Researcher: How does an antibody grip a mostly helical surface where lysine and arginine sit among polar and aromatic side chains? The target is a DNA-binding response regulator from Cyanophyceae, possibly just one domain of it.

Target sequence: MKSNKTQQEFYCRDLRSNQYPFHLSHREQEVLKLLVEGHSNSEMATLLHLSVSTIKTYIRSLMNKFAVEHRIQIAVFAVRHQMVE

Starting antibody Fv: VH: EVQLQESGPSLVKPSQTLSLTCSVTGDSVTSNLRSWIRKFPGNKLEYMGYIDDDGDIYYHPSLKSRISITRDTSKNQYYLQLNSVTTEDTATYYCARGDMDYWGQGTSVTVSS VL: DIVLTQSPATLSVTPGDSVSLSCRASQSVEDHLHWYQQKSHESPRLLIKYATTRQSGIPSRFSGSGSGTDFTLSINSVETEDFGMYFCQQDLGDAYTFGGGTKLEIK

Modelled complex:
């Protein structure tokens, strides 16, 4: 069984369907971009003019929507699905 | 299977500290955010606070001076302390996971002389 | 605090009716609005997360709509097991808050 081909095929099919089981708000998209760029919660709070508590709320929303359990997996998901540049 | 179970006293006297335990099975207490919620007589719900997977804490502003949420990873438990209780703290107390997809069954607490 | 106002307070229906429950926020919560059901002597159950996303295991007769300040939970063809309390909840503001609830009861 070719695991790399199978995983790549599912990944491409997901992108081509233009349908994800979730919708990201404008703020979630902004947080996602900064998270992938490696910013801390405090840095994101400063850059977006939000409290650190609000940043954590958005990060938790991203984990839930991507069905992942850890912050690093948000970045991995976003890069693999080409959701960020 | 993930399960949460509240335990603690059902009766507390005014001015004392209410202490509750949430026992977690099927999951690590550090794998997700852990919440306390209460339901007053009359069906009003109040979100009290959380301790997240990093150990960071949030408290509802109205409770911030009286509330403490802690955890013990070796026992897979987390705790609520509410100081200086009054009869207004009579409620059913729930522990819940994360985005509140798993809830304990609730424990009824009465604050009375 | 962001106040969530649910209406009506009570909704009396016959099984088979379709109903809509309203939740209005005092300021925008974007899509950070969630719906819970609580039956007598049970813990709350998450029905809809992020305004529109049905939780796994929730029947398709439940649906959510809205964004910003106006939100609706719809139940197509109410079943006898649906009677109970329904709460909306937001987690965008600094203080997470619940609505006052709507009681769905048999007519």
């Amino acid at each position: 069984m070719k695991s790399n081909k199978t995983q790549q095929e599912f990944y491409c099919r997901d992108l081509r369907s233009n349908q994800y089981p979730f919708h990201l708000s404008h703020r979630e998209q902004e947080v996602l971009k900064l998270l992938v760029e490696g910013h801390s919660n405090s840095e994101m709070a400063t850059l977006l003019h939000l409290s650190v508590s609000t940043i954590k709320t958005y990060i938790r929303s991203l984990m839930n929507k991507f069905a992942v359990e850890h912050r690093i997996q948000i970045a991995v998901f976003a890069v693999r699905h080409q959701m960020v540049e | 299977e993930v399960q949460l179970q509240e335990s603690g006293p059902s009766l507390v006297k005014p001015s004392q500290t209410l202490s509750l335990t949430c026992s977690v099975t099927g999951d690590s207490v550090t794998s997700n955010l852990r919440s306390w919620i209460r339901k007053f007589p009359g069906n009003k719900l109040e979100y009290m606070g959380y301790i997240d997977d990093d150990g960071d804490i949030y408290y509802h502003p109205s409770l911030k001076s009286r509330i403490s949420i802690t955890r013990d990873t070796s026992k897979n438990q987390y705790y609520l302390q509410l100081n200086s209780v009054t009869t207004e703290d009579t409620a059913t107390y729930y522990c819940a996971r994360g985005d509140m997809d798993y809830w304990g069954q609730g424990t009824s607490v009465t604050v009375s002389s | 605090d962001i106040v969530l106002t649910q209406s009506p307070a009570t909704l009396s229906v016959t099984p088979g009716d379709s109903v809509s429950l309203s939740c209005r926020a005092s300021q925008s919560v974007e899509d950070h609005l969630h719906w819970y059901q609580q039956k007598s002597h049970e813990s709350p159950r998450l029905l809809i997360k992020y305004a529109t996303t049905r939780q796994s295991g929730i029947p398709s007769r439940f649906s959510g709509s809205g964004s910003g300040t106006d939100f609706t939970l719809s139940i197509n063809s109410v079943e006898t097991e649906d009677f109970g309390m329904y709460f909306c909840q937001q987690d965008l503001g600094d203080a997470y808050t619940f609505g006052g609830g709507t009681k769905l009861e048999i007519k």

H: and L: mark the binder's heavy and light chains, numbered sequentially along each; unprefixed residues are the target's.

Modeller: The structures and effects I describe are a model's predictions, plausible but unverified by measurement.

Researcher: One design changes H:Asp56 to Glu, L:Asp31 to Gly and L:Tyr50 to Asn. The aspartates form salt bridges with Lys56 and Lys65 respectively, and the tyrosine lies against Ser61, Asn64 and Lys65. What is that likely to do to binding?

Modeller: Likely diminish it greatly. No reliable pose emerges. Losing an acid and a broad ring around Lys65 may be responsible, but the changes can't be separated. The starting design remains the current lead.

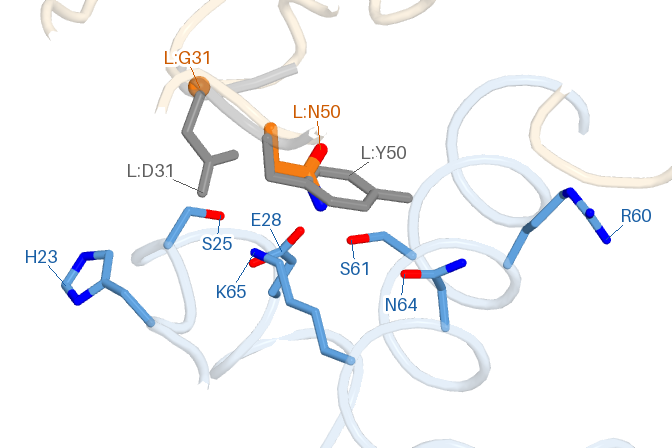
L:Tyr50 to Asn and L:Asp31 to Gly, overlaid on the earlier pose near Glu28, Ser61, Asn64 and Lys65, with old side chains gray, new ones orange and target residues blue. Only one of the repeated predictions is pictured each time, with dashes for its possible hydrogen bonds; some don't hold up in repeat predictions, and the text doesn't count them.

Researcher: Do H:Gly98 to Ser and L:Asp31 to Leu cost us anything? The glycine has no consistent contact; the aspartate pairs with Lys65 but sits near the like charge of Glu28.

Modeller: Yes, predicted binding drops, and the placement becomes uncertain. Leucine would remove both the repulsion and the salt bridge, perhaps a poor trade, though serine could also disturb CDR-H3.

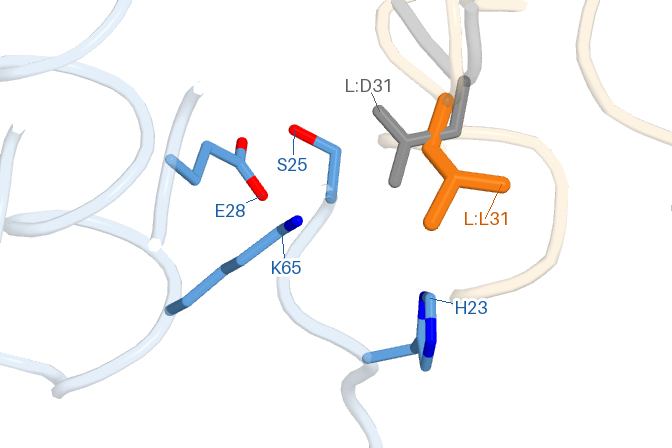
L:Asp31 to Leu, with Glu28 and Lys65.

Researcher: L:Thr53, in CDR-L2, only grazes Pro21. Can you tell me whether L:Thr53 to Leu improves or worsens binding?

Modeller: It improves predicted binding greatly, and becomes the current lead. Leucine nestles against Pro21, Phe22 and the Lys65 side chain. The pose shifts and L:Tyr96 loses its hydrogen bond to Thr57, but burying that nonpolar patch probably more than compensates.

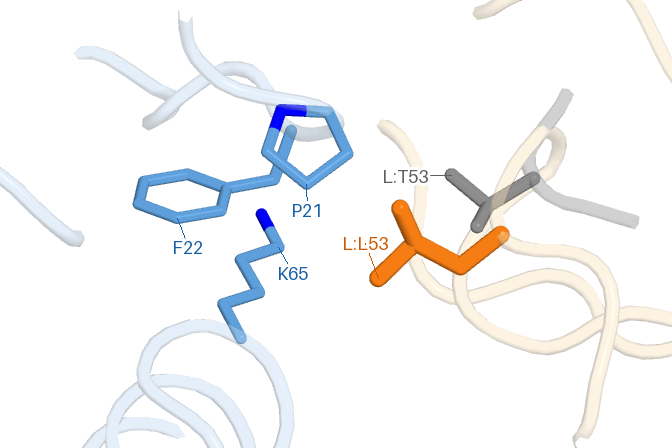
L:Thr53 to Leu, with Pro21, Phe22 and Lys65.

Researcher: Does the binder do better with H:Asp56 to Tyr and L:Glu30 to Asp? The first residue pairs with Lys56; the second hydrogen-bonds to Ser25 and Tyr58.

Modeller: No, it is predicted to do far worse, with no dependable pose. One change removes a charge and the other shortens a side chain's reach; either could matter.

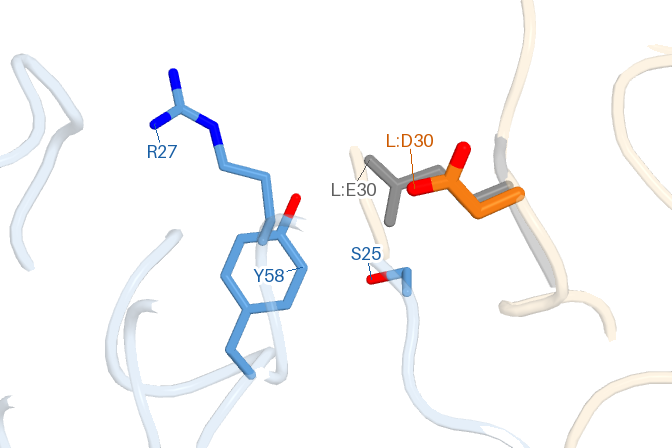
L:Glu30 to Asp, with Ser25, Arg27 and Tyr58.

Researcher: Can I order L:Glu30 to Asp, L:Thr52 to Ser and L:Leu92 to Ile without worrying about binding? The glutamate has those hydrogen bonds, the threonine brushes Pro21, and the leucine rests on Tyr58.

Modeller: No, binding likely drops. L:Asp30 touches Ser25 without either hydrogen bond, L:Ser52 still brushes Pro21, and L:Ile92 has no lasting contact. Two holds on Tyr58 vanish together, which plausibly explains the loss.

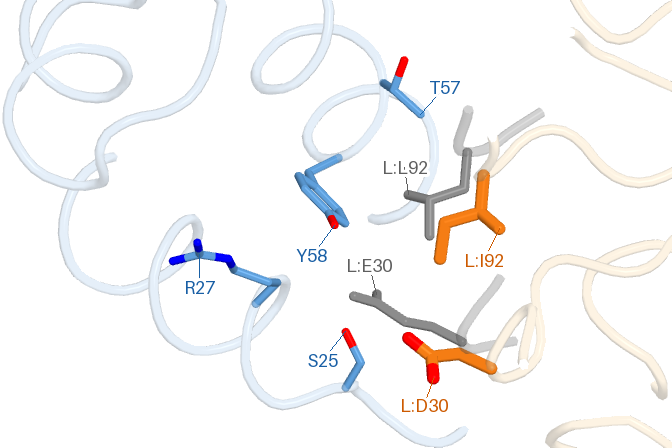
L:Glu30 to Asp and L:Leu92 to Ile, with Ser25, Thr57 and Tyr58.

Researcher: Tell me if L:Leu92 to Val alone compromises binding, given that leucine's contact with Tyr58 from CDR-L3.

Modeller: Yes, predicted binding is compromised. Valine hardly reaches Tyr58. It is still hydrophobic, but apparently too short to cover the ring.

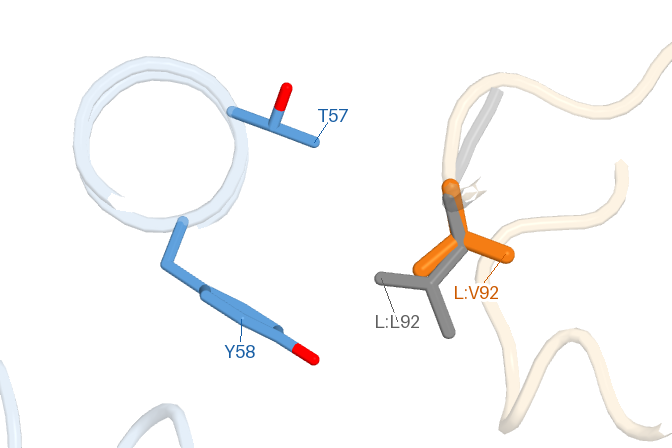
L:Leu92 to Val, with Thr57 and Tyr58.

Researcher: What is L:Leu92 to Tyr, a larger residue at that same Tyr58 contact, likely to do?

Modeller: Likely diminish binding. The new ring only skims Tyr58, and L:Glu30 loses its hydrogen bond to that residue. The position seems to need leucine's shape, for which bulk is no substitute.

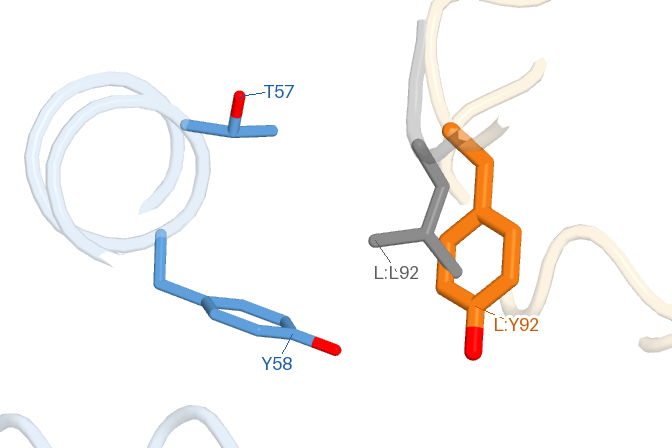
L:Leu92 to Tyr, with Thr57 and Tyr58.

Researcher: Do L:Ser56 to Gly and L:Tyr96 to Trp cost us anything? The serine makes no regular contact, and the tyrosine now hydrogen-bonds to Arg60.

Modeller: No, the design gains predicted binding and becomes the current lead. Tryptophan lies against Arg60, while the glycine stays clear of the target and L:Leu53 loses its packing with Pro21. A broad aromatic face suits arginine's flat, charged end, though neither change is seen alone.

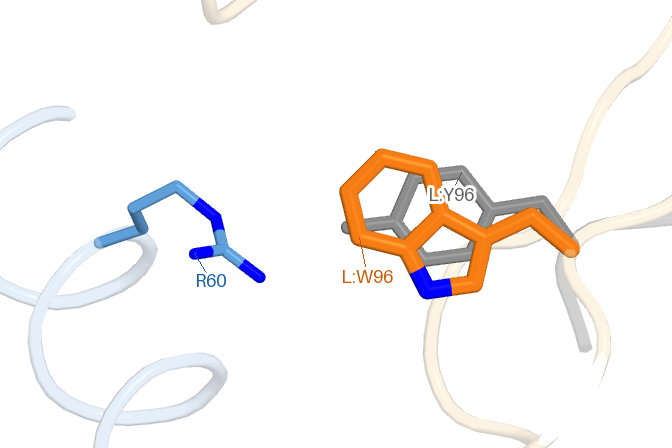
L:Tyr96 to Trp, with Arg60.

Researcher: L:Leu53 currently leans on Lys65. Does L:Leu53 to Tyr improve or worsen binding?

Modeller: It worsens it sharply in the prediction. Tyrosine meets Phe22 and hydrogen-bonds to the His23 backbone, but the pose moves and L:Lys49 no longer packs against Asn64. The ring may fit only by displacing the binder, at a cost the new bond can't repay.

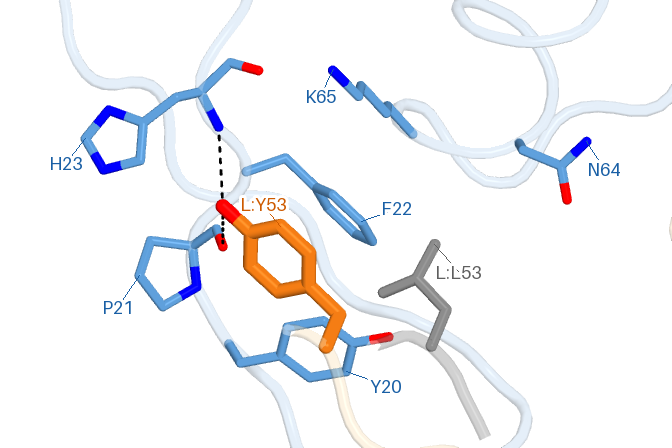
L:Leu53 to Tyr, with Phe22, His23, Asn64 and Lys65.

Researcher: Is binding better with H:Asp52 to Gln, H:Asp56 to Arg and L:His32 to Ile? Both aspartates pair with Lys56; the histidine hydrogen-bonds to Glu28 and sits against Tyr58.

Modeller: No, it is expected to be much worse, and no convincing pose appears. Lys56 would lose two acidic partners and face a positive charge, while isoleucine can't hydrogen-bond to Glu28. Any of these could contribute.

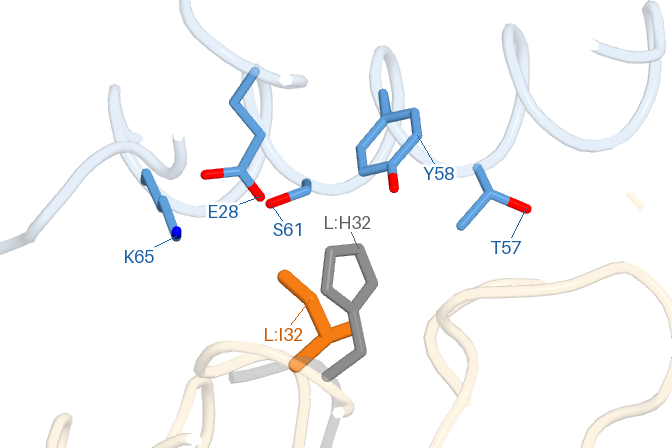
L:His32 to Ile, overlaid on the earlier pose near Glu28 and Tyr58.

Researcher: Can I safely order L:Glu30 to Leu with L:Leu92 to Gly? Both original residues touch Tyr58, the glutamate also through a hydrogen bond.

Modeller: No, binding likely falls steeply. The complex has no trustworthy pose, probably because Tyr58 loses a polar partner and a hydrophobic neighbour at once.

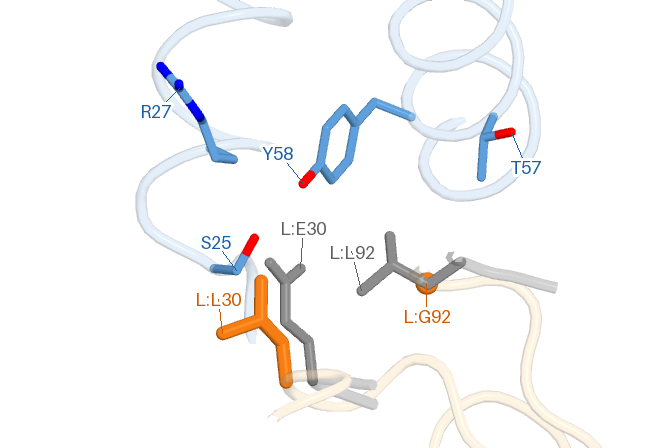
L:Glu30 to Leu and L:Leu92 to Gly, with Ser25, Thr57 and Tyr58.

Researcher: Tell me if H:Asp56 to Asn, by itself, compromises binding. That is the CDR-H2 aspartate bridging to Lys56.

Modeller: Yes, severely, according to the model, which finds no settled pose. Asparagine keeps nearly the same shape without the charge, so the charge appears essential. The earlier glutamate kept it, but came with other changes, leaving open whether a longer acid would serve.

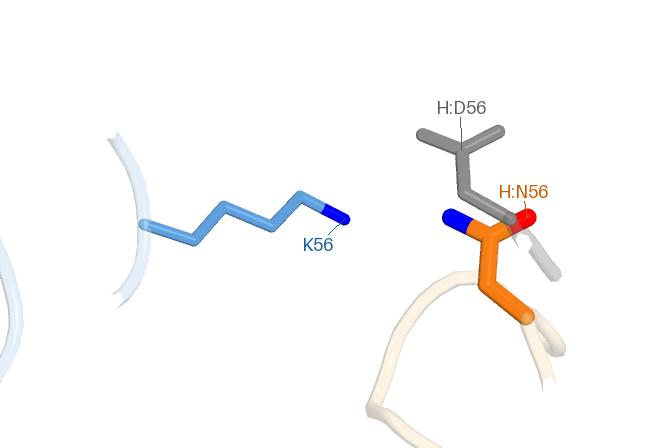
H:Asp56 to Asn, with Lys56.

Researcher: H:Asp99, in CDR-H3, begins paired with Arg60, and in the current lead hydrogen-bonds to Asn64. What is H:Asp99 to Ile likely to do?

Modeller: Likely enhance binding, making this the current lead. Isoleucine presses against Arg60, and L:Leu53 regains contact with Phe22. With the salt bridge already gone, the acid may have been costly to bury, whereas isoleucine can cover arginine's hydrocarbon stem.

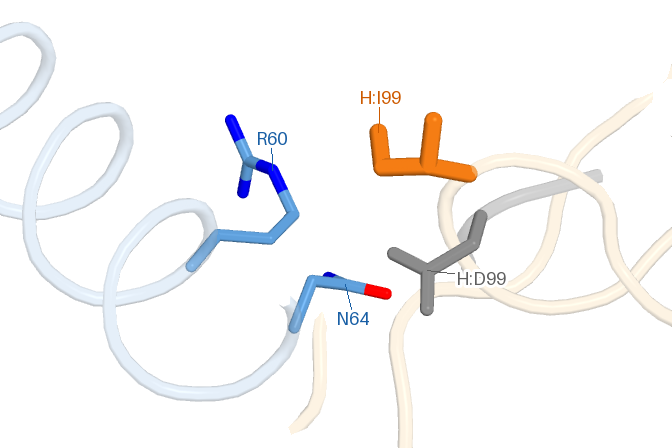
H:Asp99 to Ile, with Arg60 and Asn64.

Researcher: H:Leu33, in CDR-H1, also lies against Arg60. Does H:Leu33 to Gln cost us anything?

Modeller: Yes, some predicted binding is lost, even though glutamine hydrogen-bonds to Arg60. That bond must compete with water and is probably worth less than leucine's nonpolar contact.

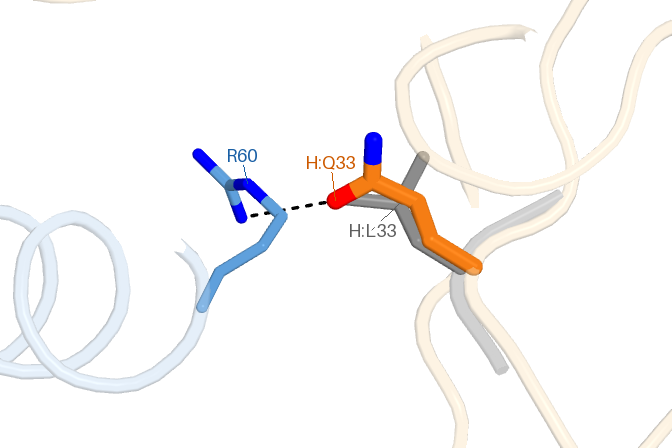
H:Leu33 to Gln, with Arg60.

Researcher: L:Asp91 makes only glancing contact with Thr57 and Arg60. Does L:Asp91 to Tyr improve or worsen binding?

Modeller: It worsens it in the model. Tyrosine does pack against Thr57, so the contacts don't explain the decline.

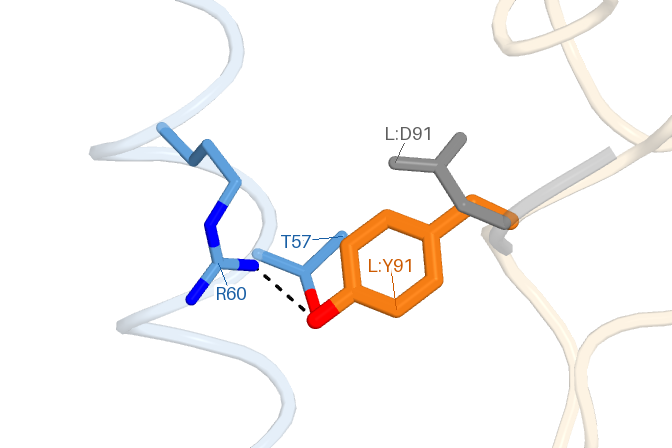
L:Asp91 to Tyr, with Thr57 and Arg60.

Researcher: Is binding better with H:Asp52 to Pro, L:Asp31 to Glu and L:Leu92 to Ile? The aspartates pair with Lys56 and Lys65 respectively, and the leucine covers Tyr58.

Modeller: No, it is predicted to be far worse. Proline makes no stable contact, glutamate scarcely reaches Lys65, and isoleucine just grazes Thr57. Elsewhere H:Ile99 meets Asn64 and H:Arg97 pairs with Glu69, though H:Asp27 also nears that acid. These additions seemingly can't replace the lost salt bridges and Tyr58 contact.

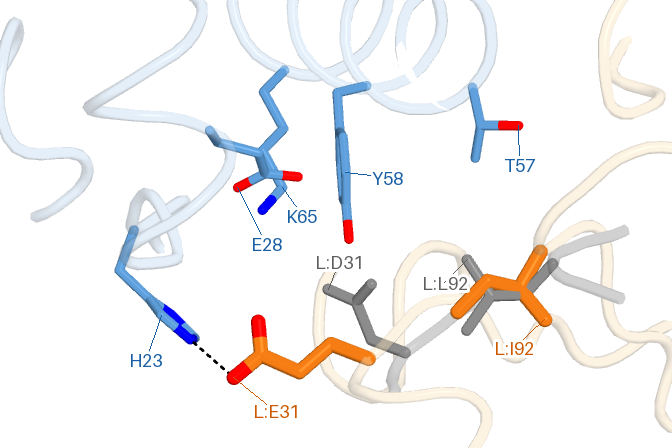
L:Asp31 to Glu and L:Leu92 to Ile, with Glu28, Thr57, Tyr58 and Lys65.

Researcher: Can I order H:Tyr58 to Leu, L:Gly56 back to Ser and L:Asp91 to Thr without losing binding? The first two have no sustained contact, and the aspartate brushes Thr57 and Arg60.

Modeller: Yes, binding should improve, and this becomes the current lead. The leucine and serine stay off the target, while threonine lightly touches Thr57. The contacts offer no clear explanation, and no single change can take the credit.

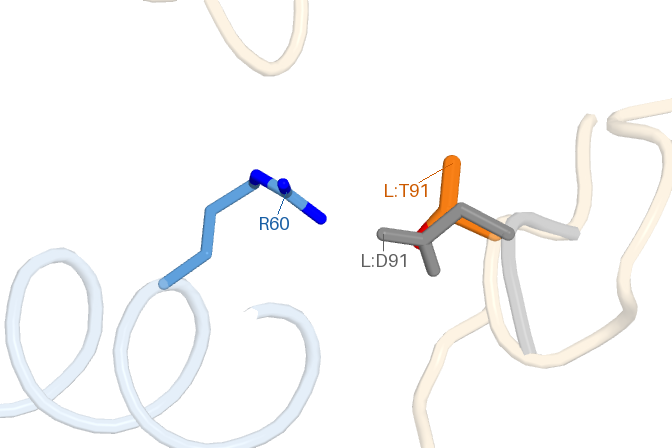
L:Asp91 to Thr, with Arg60.

Researcher: Tell me if L:Lys49 to Glu, L:Leu53 to Tyr and L:Leu92 to Ala compromise binding. The framework lysine lies against Asn64 and hydrogen-bonds to it, L:Leu53 contacts Pro21, Phe22 and Lys65, and L:Leu92 contacts Tyr58.

Modeller: Yes, predicted binding suffers badly, with no credible pose. The tyrosine and a shorter residue at L:92 are each unfavorable alone in earlier designs, so the charge reversal's share is unknown.

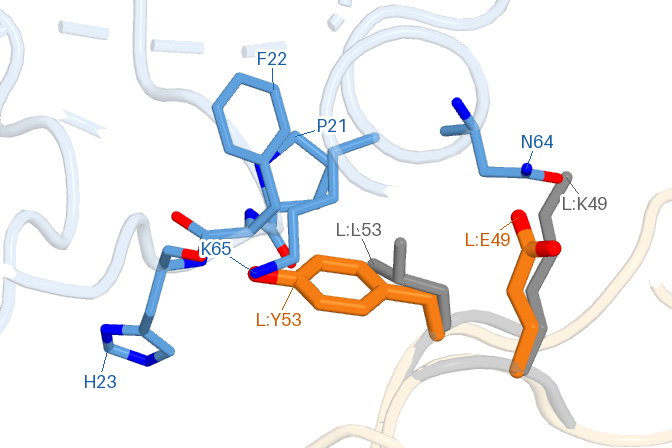
L:Leu53 to Tyr and L:Lys49 to Glu, overlaid on the earlier pose near Pro21, Phe22, Asn64 and Lys65.

Researcher: Which design comes out best overall?

Modeller: The current lead, carrying L:Thr53 to Leu, L:Asp91 to Thr, L:Tyr96 to Trp, H:Tyr58 to Leu and H:Asp99 to Ile. Its interface is modelled with confidence, and its predicted binding is far better than the start's.

Final sequence: VH: EVQLQESGPSLVKPSQTLSLTCSVTGDSVTSNLRSWIRKFPGNKLEYMGYIDDDGDILYHPSLKSRISITRDTSKNQYYLQLNSVTTEDTATYYCARGIMDYWGQGTSVTVSS VL: DIVLTQSPATLSVTPGDSVSLSCRASQSVEDHLHWYQQKSHESPRLLIKYATLRQSGIPSRFSGSGSGTDFTLSINSVETEDFGMYFCQQTLGDAWTFGGGTKLEIK

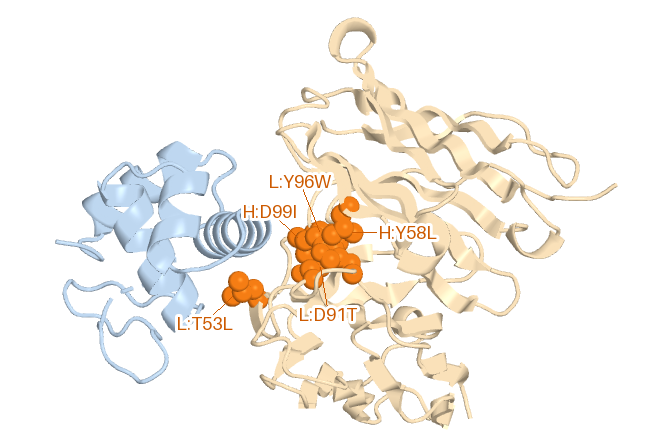
The whole final complex, with the target pale blue, the binder pale orange and side chains that differ from the start as orange spheres.

Researcher: So what does this target want from a binder?

Modeller: The predictions favor acids around Lys56, supplied by H:Asp52, H:Asp54 and H:Asp56, with the clearest evidence for H:Asp56. Around Arg60 they favor nonpolar packing from H:Leu33 and H:Ile99. L:Trp96 is compatible, although its Arg60 contact isn't a main one in the final design. The patch of Pro21, Phe22 and Lys65 suits a leucine at L:53.

Tyr58 is held by L:Leu92, L:Glu30 and L:His32, which also hydrogen-bonds to Glu28. L:Asp31 pairs with Lys65, L:Tyr50 covers Ser61, Asn64 and Lys65, and L:Lys49 engages Asn64. Apart from L:Leu92, these are changed only in combinations, so their individual importance is less certain.

The predictions argue against neutralizing H:Asp56, reshaping L:Leu92, trading H:Leu33's packing for a hydrogen bond, or putting tyrosine at L:53, L:91 or L:92.